Designing a nanobody against 6-carboxy-5,6,7,8-tetrahydropterin synthase

The binder, a nanobody, covers a patch of strands, flanking helices and loops on 6-carboxy-5,6,7,8-tetrahydropterin synthase from Chloroflexota. All complexes here are modelled, and the binding outcomes are predicted from them, not measured.

Target sequence: MDRVQVAQDNLVFCAGHFMIFPQGSEPLHGHNYRVSVALEGELRDDMVMDFVALKRLVKALVEELDHRVLLPAEHPRLRLRIEEDQVEAEVDRKRYVFPLEDVRILPIPNTSAEWLARYLAGRLRARLPEGLRLHALEVEVEESFGQRAIHREVLHAAAAAS

Starting binder: QVQLVESGGGLVQAGGSLRLSCAASGFTFDSYLKAWFRRAPGKEREFVAAILWDDTIAFYTDSVKGRFTISRDHAKNTVSLQMNSLRPEDTAVYYCATQLGRTRRLYWGQGTRVTVSA

Modelled complex:
């Protein structure tokens, strides 16, 4: 079982967000998020996966979130409505209206680093090439210097069935 | 070039049903959001329904909730709008729209005409 990891200075996205806590929602603010990805598995053609291909996939995923406001569609207190080419987001006593092109509506319940790591792991898993012999993948999201969340998924032979 | 082609429009009596379909070509299958909008005569284009890439999240304008259902066929790269219990107020040109993961703008189809007679 071998492990490969990509973590480069350009695997970063800048995004706006707010956490929704039981007692209320945060003010809108932003972070520069740093993303790191690791894959564990058995060698095929002497590699777990080609580094260039992996970096390209991760960069593409990071770019999907970059320069956007992230909205957690699965939060029960967030009401989202798309009107024309705008998104109205309502939570507690706050109302935001953004151009649709400036947001990313994510299928997660909150925009914590943990949920962002889970989201990116799902997107990465959906785009990995067939034929890899992976046992696990990890996504790390760092939202502040030294403050990071890691999501790990254990993968089984069923992932190779495609 | 991204191309979206709608089909399934036509004339139907109130209470009837239609199924609109939108086929996409000219891009990879990494679209992020697919949507339907409509423009009634003399009105601005309005949002009808949208679906996210994972199919678990769909949004509807209030006037169509419970009557319209948006869905995707990943194998055919199509998005559909099932319209039931149609009303004369649903008369409009219906447009398919998509947003790709890496792009900011919406891409639009040419539209398909739906007429609901009383």
């Amino acid at each position: 079982m071998d492990r490969v990891q990509v973590a480069q200075d350009n695997l970063v996205f800048c995004a706006g967000h707010f956490m929704i806590f039981p007692q209320g929602s945060e003010p809108l603010h932003g972070h520069n998020y740093r993303v790191s990805v690791a894959l564990e598995g058995e060698l095929r053609d002497d590699m777990v996966m080609d580094f260039v291909a992996l970096k390209r996939l991760v960069k593409a995923l990071v770019e999907e979130l970059d320069h956007r406001v992230l909205l957690p569609a699965e939060h029960p207190r967030l009401r989202l409505r798309i009107e024309e080419d705008q998104v109205e987001a309502e939570v507690d006593r706050k109302r935001y209206v953004f151009p649709l092109e400036d947001v990313r509506i994510l299928p997660i319940p909150n925009t914590s680093a943990e949920w962002l790591a889970r989201y990116l792991a799902g997107r990465l898993r959906a785009r990995l090439p067939e034929g890899l012999r992976l046992h696990a993948l990890e996504v790390e999201v760092e939202e502040s210097f030294g403050q990071r969340a890691i999501h790990r998924e254990v993968l089984h032979a069923a992932a190779a069935a495609s | 070039q991204v191309q979206l082609v709608e089909s399934g429009g036509g004339l139907v009596q109130a209470g009837g049903s239609l199924r609109l379909s939108c086929a996409a070509s000219g891009f990879t299958f990494d679209s992020y959001l697919k949507a339907w909008f409509r423009r009634a005569p003399g009105k601005e284009r309005e949002f009808v329904a949208a679906i996210l890439w994972d199919d678990t999240i769909a949004f509807y304008t209030d006037s169509v909730k419970g009557r319209f259902t948006i869905s995707r066929d990943h194998a055919k790269n199509t998005v559909s709008l099932q319209m039931n219990s149609l009303r004369p107020e649903d008369t409009a040109v219906y447009y398919c729209a998509t947003q790709l993961g890496r792009t900011r703008r919406l891409y639009w189809g040419q539209g398909t005409r739906v007429t609901v007679s009383a």

The patch includes the target's nonpolar L80, I82, L100, I105 and P107, along with charged residues such as E64, R68, R104 and R123. Numbering is sequential along each chain, not by an antibody scheme, and every swap is in the binder.

1. Is predicted binding enhanced by L to M at position 33 with L to D at position 100? In CDR1, L33 has no stable contact, while in CDR3, L100 grazes target R104. No, it is essentially unaltered, and neither swap is kept. Binder M33 rests against target L100 and D100 makes no lasting contact, so an added contact need not bring a net gain.

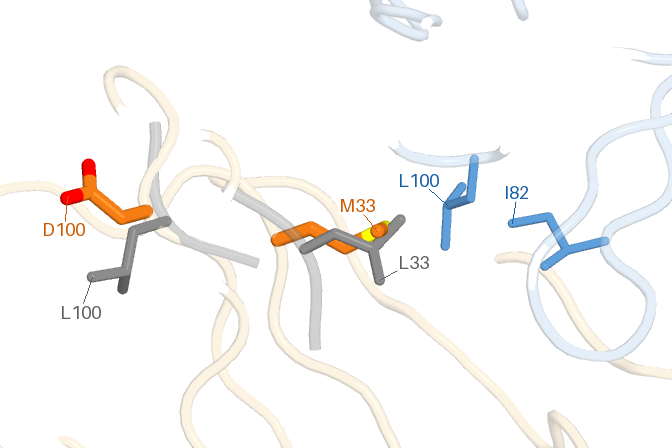
The swaps at positions 33 and 100, with old side chains gray, new ones orange, and target I82 and L100 blue. These views use one predicted model apiece and draw its polar contacts as dashes; the description keeps to bonds found in a majority of the models.

2. Does T to D at position 103 with R to L at position 104 raise predicted binding? In CDR3, T103 brushes target R68 and R104. Binder R104 hydrogen-bonds to the backbone of target H67 and E101 and forms a salt bridge with D102, but lies against the like-charged R68. Predicted binding stays about flat, and the starting design stands. Both new residues touch the target only lightly. Relief of charge repulsion, or new contacts made by binder W53, may offset the lost bonds.

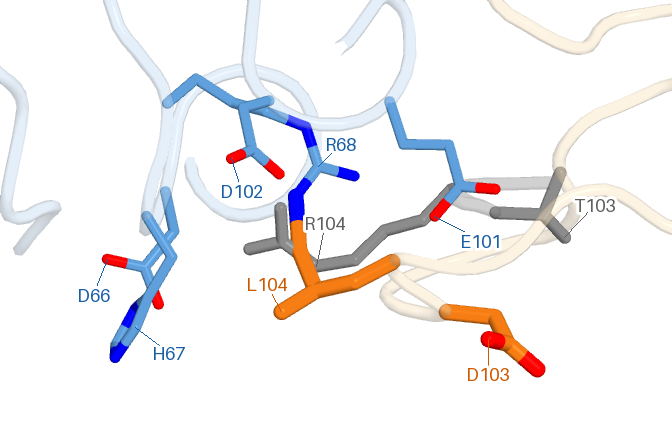
The swaps at positions 103 and 104, with target H67, R68, E101 and D102.

3. Is Y to R at position 32 worth synthesizing for tighter binding? This CDR1 tyrosine lies against target R104 and I105 and hydrogen-bonds to the I105 backbone. No, it is predicted to bind worse. The arginine finds no stable partner, the binder shifts, and its W53 leaves target Y119 and R123. Binder S31 gains hydrogen bonds, but these apparently cannot replace the tyrosine's hold on the strand.

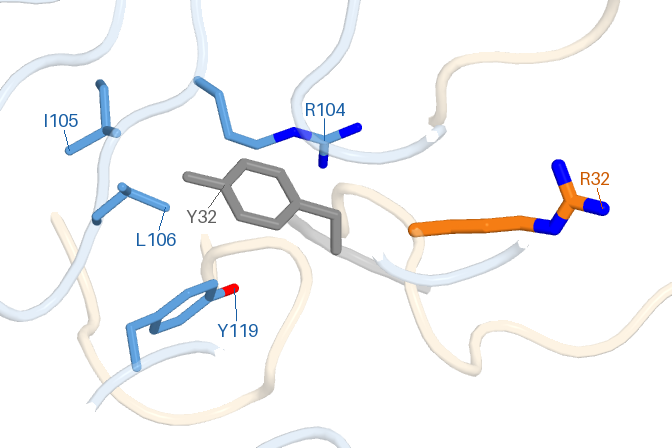
Y to R at position 32, with target R104, I105 and Y119.

4. Is binding enhanced by Y to L at position 32, replacing the same tyrosine on target R104 and I105? No, predicted binding is diminished. Leucine also loses contact, and the binder again shifts. Nonpolar character alone seems insufficient, suggesting that the ring, its hydrogen bond or both matter.

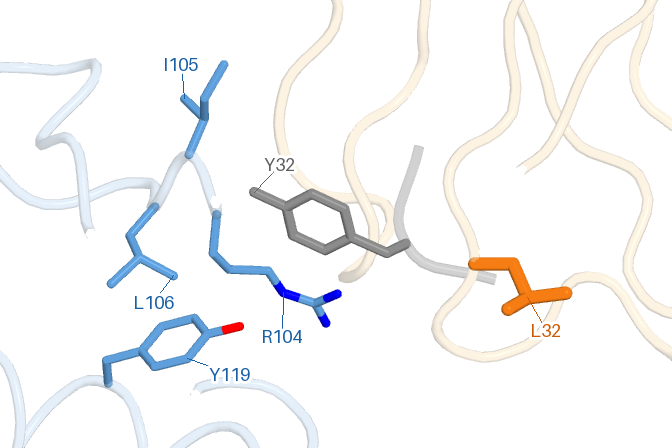
Y to L at position 32, with target R104, I105 and Y119.

5. Binder R102, in CDR3, forms a salt bridge with target E63. Does R to S at position 102 raise predicted binding? It does, and this variant becomes the best design so far. The serine gives up the bridge and only skims target E64, so the contacts do not explain the gain.

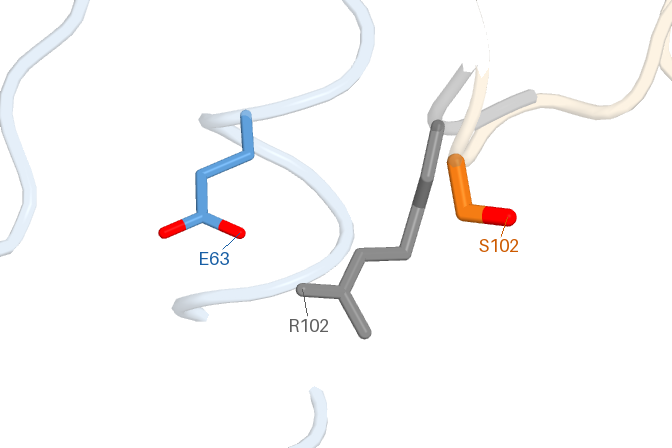
R to S at position 102, with target E63.

6. Is R to P at position 104 worth making for tighter binding? The binder's arginine still bonds to the backbone of target H67 and E101 and pairs with D102. No, the variant is expected to bind worse. Proline, which cannot donate hydrogen bonds, just grazes target E101. The lost bonds may matter, although leucine was tolerated here alongside D103, before the swap at position 102.

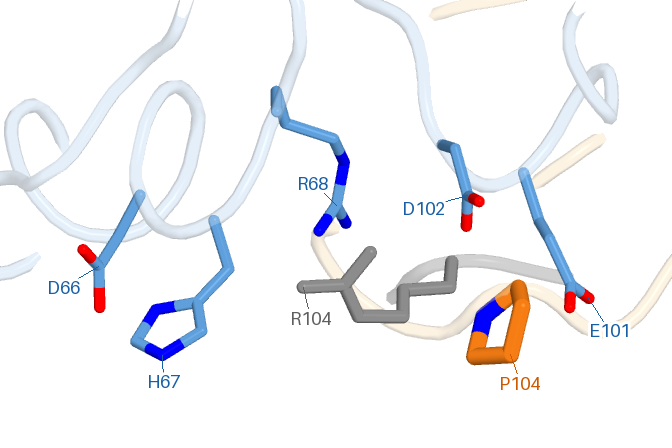
R to P at position 104, with target H67, R68, E101 and D102.

7. Is binding enhanced by R to Y at position 104, replacing that same partner of target H67, E101 and D102? No, computed binding is diminished. Tyrosine makes no lasting contact. In this background, arginine's reach and multiple hydrogen-bond donors seem to suit the site better.

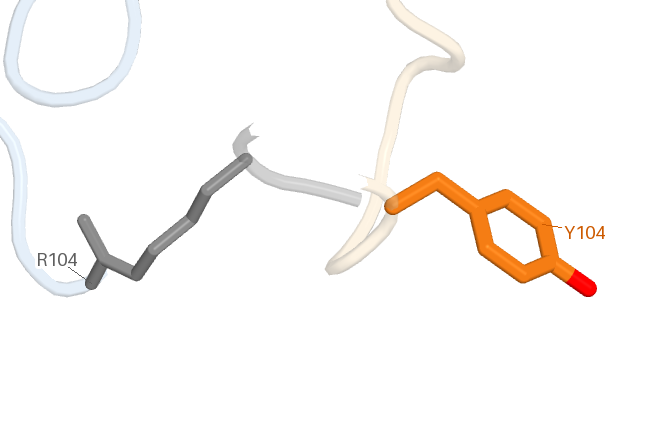
R to Y at position 104, with the old binder laid onto the new pose.

8. Does S to R at position 31 with F to V at position 59 raise binding? Binder S31 brushes target R123, while F59 in CDR2 covers target L80, I82 and I105. It doesn't; it lowers predicted binding sharply. The binder can no longer be placed reliably. Valine may be too small for the nonpolar patch, or arginine may repel target R123, but the effects cannot be separated.

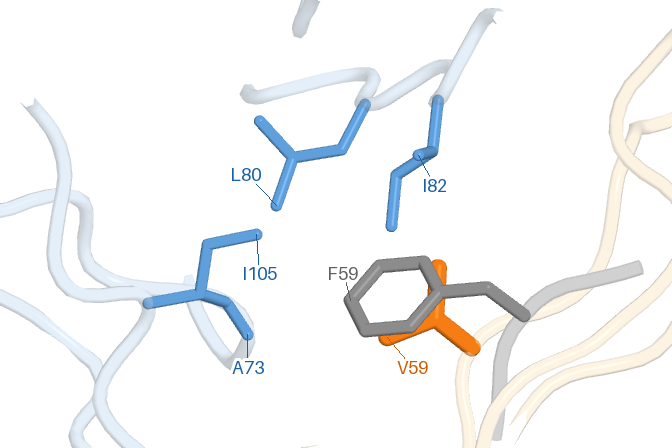
F to V at position 59, with target A73, L80, I82 and I105.

9. Is D to G at position 54, where the CDR2 aspartate rests on target P107, worth synthesizing? Probably not; predicted binding looks unchanged, and the swap is dropped. Glycine loses the contact, but binder W53 picks up target P107 and a hydrogen bond to the I105 backbone, which may compensate.

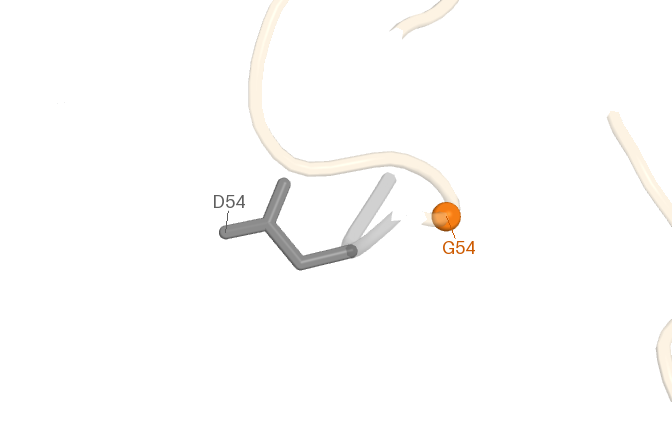
D to G at position 54, with the old binder laid onto the new pose.

10. Is binding enhanced by L to Q at position 52 with T to I at position 56? In CDR2, L52 sits against target I105 and P107, and T56 skims E74 and P107. No, predicted binding is greatly diminished. No dependable complex emerges, so the new contacts are unknown. A polar glutamine may suit this nonpolar spot poorly, though the isoleucine could share the blame.

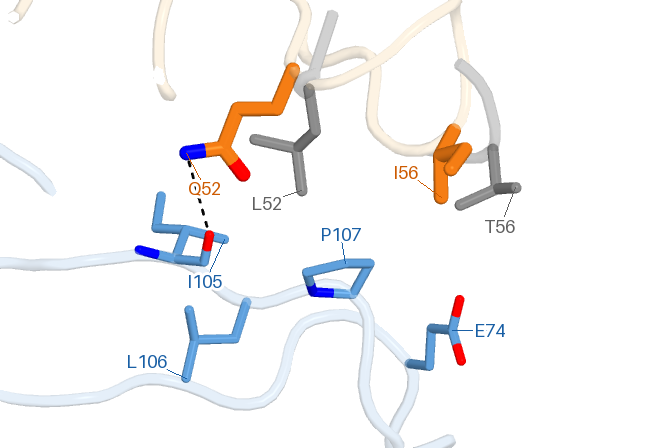
The swaps at positions 52 and 56, with target E74, I105 and P107.

11. Does F to R at position 59 with S to F at position 102 raise binding? Binder F59 covers target L80, I82 and I105, and S102 grazes E64. It doesn't; predicted binding falls steeply, and the binder's placement is uncertain. Burying a charge among nonpolar residues is a plausible cause, but the bulky ring at position 102 may also contribute.

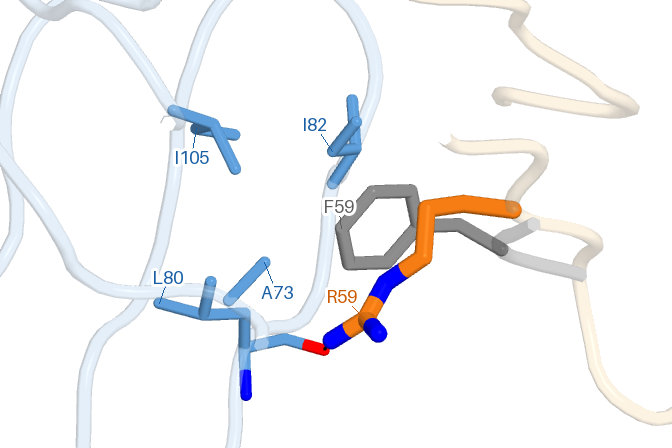
F to R at position 59, with target A73, L80, I82 and I105.

12. Is W to Q at position 53 with G to Y at position 101 worth synthesizing? Binder W53 lies against target Y119 and R123, and the G101 backbone hydrogen-bonds to target R104. Yes, likely worth it: predicted binding improves, and both swaps join the best design so far. Binder Q53 has no stable contact, while Y101 keeps the backbone bond and settles against target E64 and R123. Its ring may take over from the tryptophan on these helices, but neither swap is tested alone.

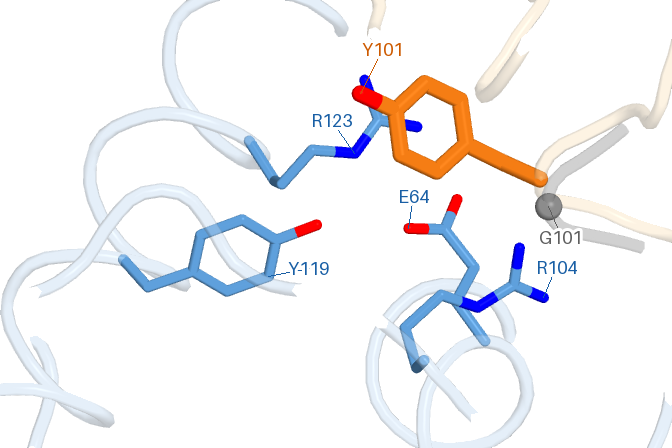
G to Y at position 101, with target E64, R104, Y119 and R123.

13. Is binding enhanced by T to A at position 56 with L to S at position 100? Binder T56 now has no lasting contact, and L100 only brushes target R104. No, predicted binding is essentially unaltered, and neither swap is kept. Alanine stays out of contact and serine keeps the light touch, suggesting that both positions are peripheral.

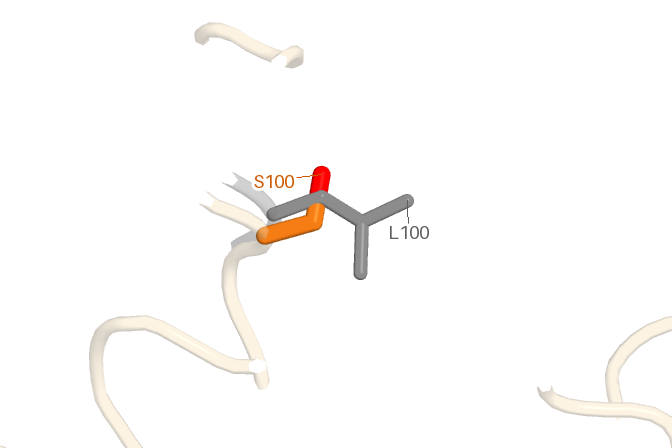
L to S at binder position 100.

14. Does L to S at position 100 alone raise binding, given that the leucine grazes target R104? It doesn't; computed binding is flat, and leucine stays. Serine makes the same glancing contact, so side-chain size seems to matter little here.

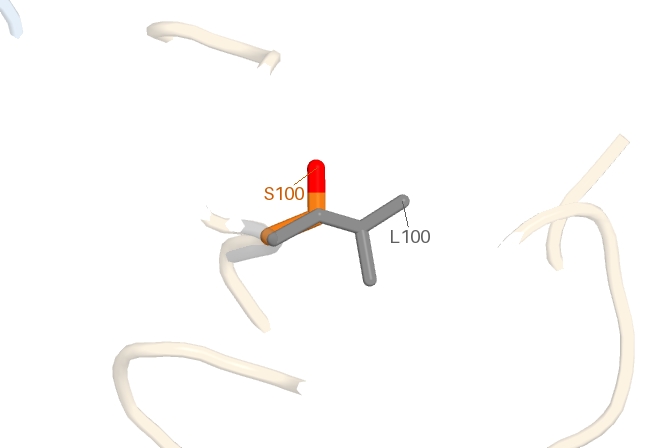
L to S at binder position 100.

15. Is L to W at position 52 with R to I at position 105 worth making? Binder L52 rests on target I105, and R105 skims target E101. No, it is predicted to bind far worse. Tryptophan reaches target I82 as well as I105, the new isoleucine has no stable contact, and binder D54 leaves target P107. The large ring may disturb the fit of CDR2, or losing a positive charge near target E101 may hurt; the contacts do not settle it.

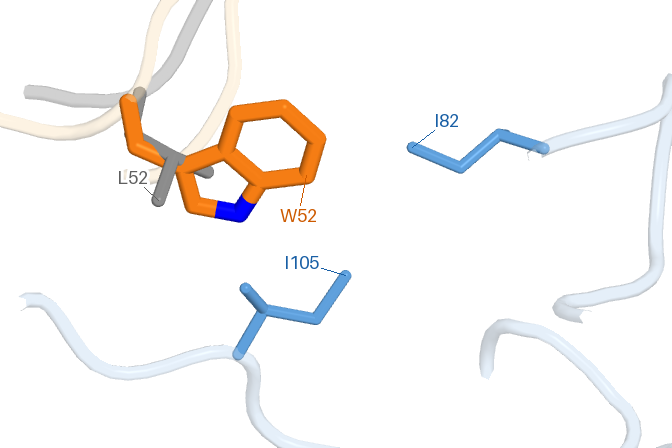
L to W at position 52, with target I82 and I105.

The best design overall comes from variant 12 and carries W to Q at position 53, G to Y at position 101 and R to S at position 102. Its interface is modelled with confidence, and it is predicted to bind far better than the start.

Final binder: QVQLVESGGGLVQAGGSLRLSCAASGFTFDSYLKAWFRRAPGKEREFVAAILQDDTIAFYTDSVKGRFTISRDHAKNTVSLQMNSLRPEDTAVYYCATQLYSTRRLYWGQGTRVTVSA

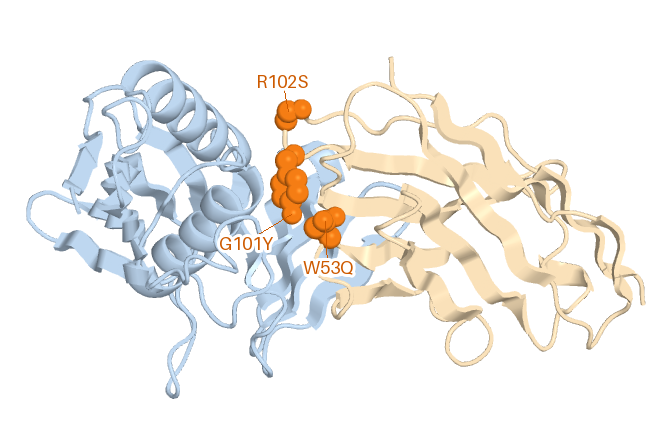
The final complex, with the target pale blue, the binder pale orange and the side chains that differ from the start as orange spheres.

For this target, the predictions favor a binder with tyrosine at position 32, against the strand bearing target R104 and I105. They also favor keeping the aromatic F59 and the medium-sized, nonpolar L52 over target L80, I82 and I105, although that evidence comes from paired swaps. In CDR3, they prefer tyrosine at 101 (together with glutamine at 53), serine over arginine at 102, and arginine at 104 to bond with the target's backbone. Binder positions 54 and 100 look tolerant. Avoid arginine or leucine at 32 and proline or tyrosine at 104, and be wary of changing size or polarity at 52 and 59.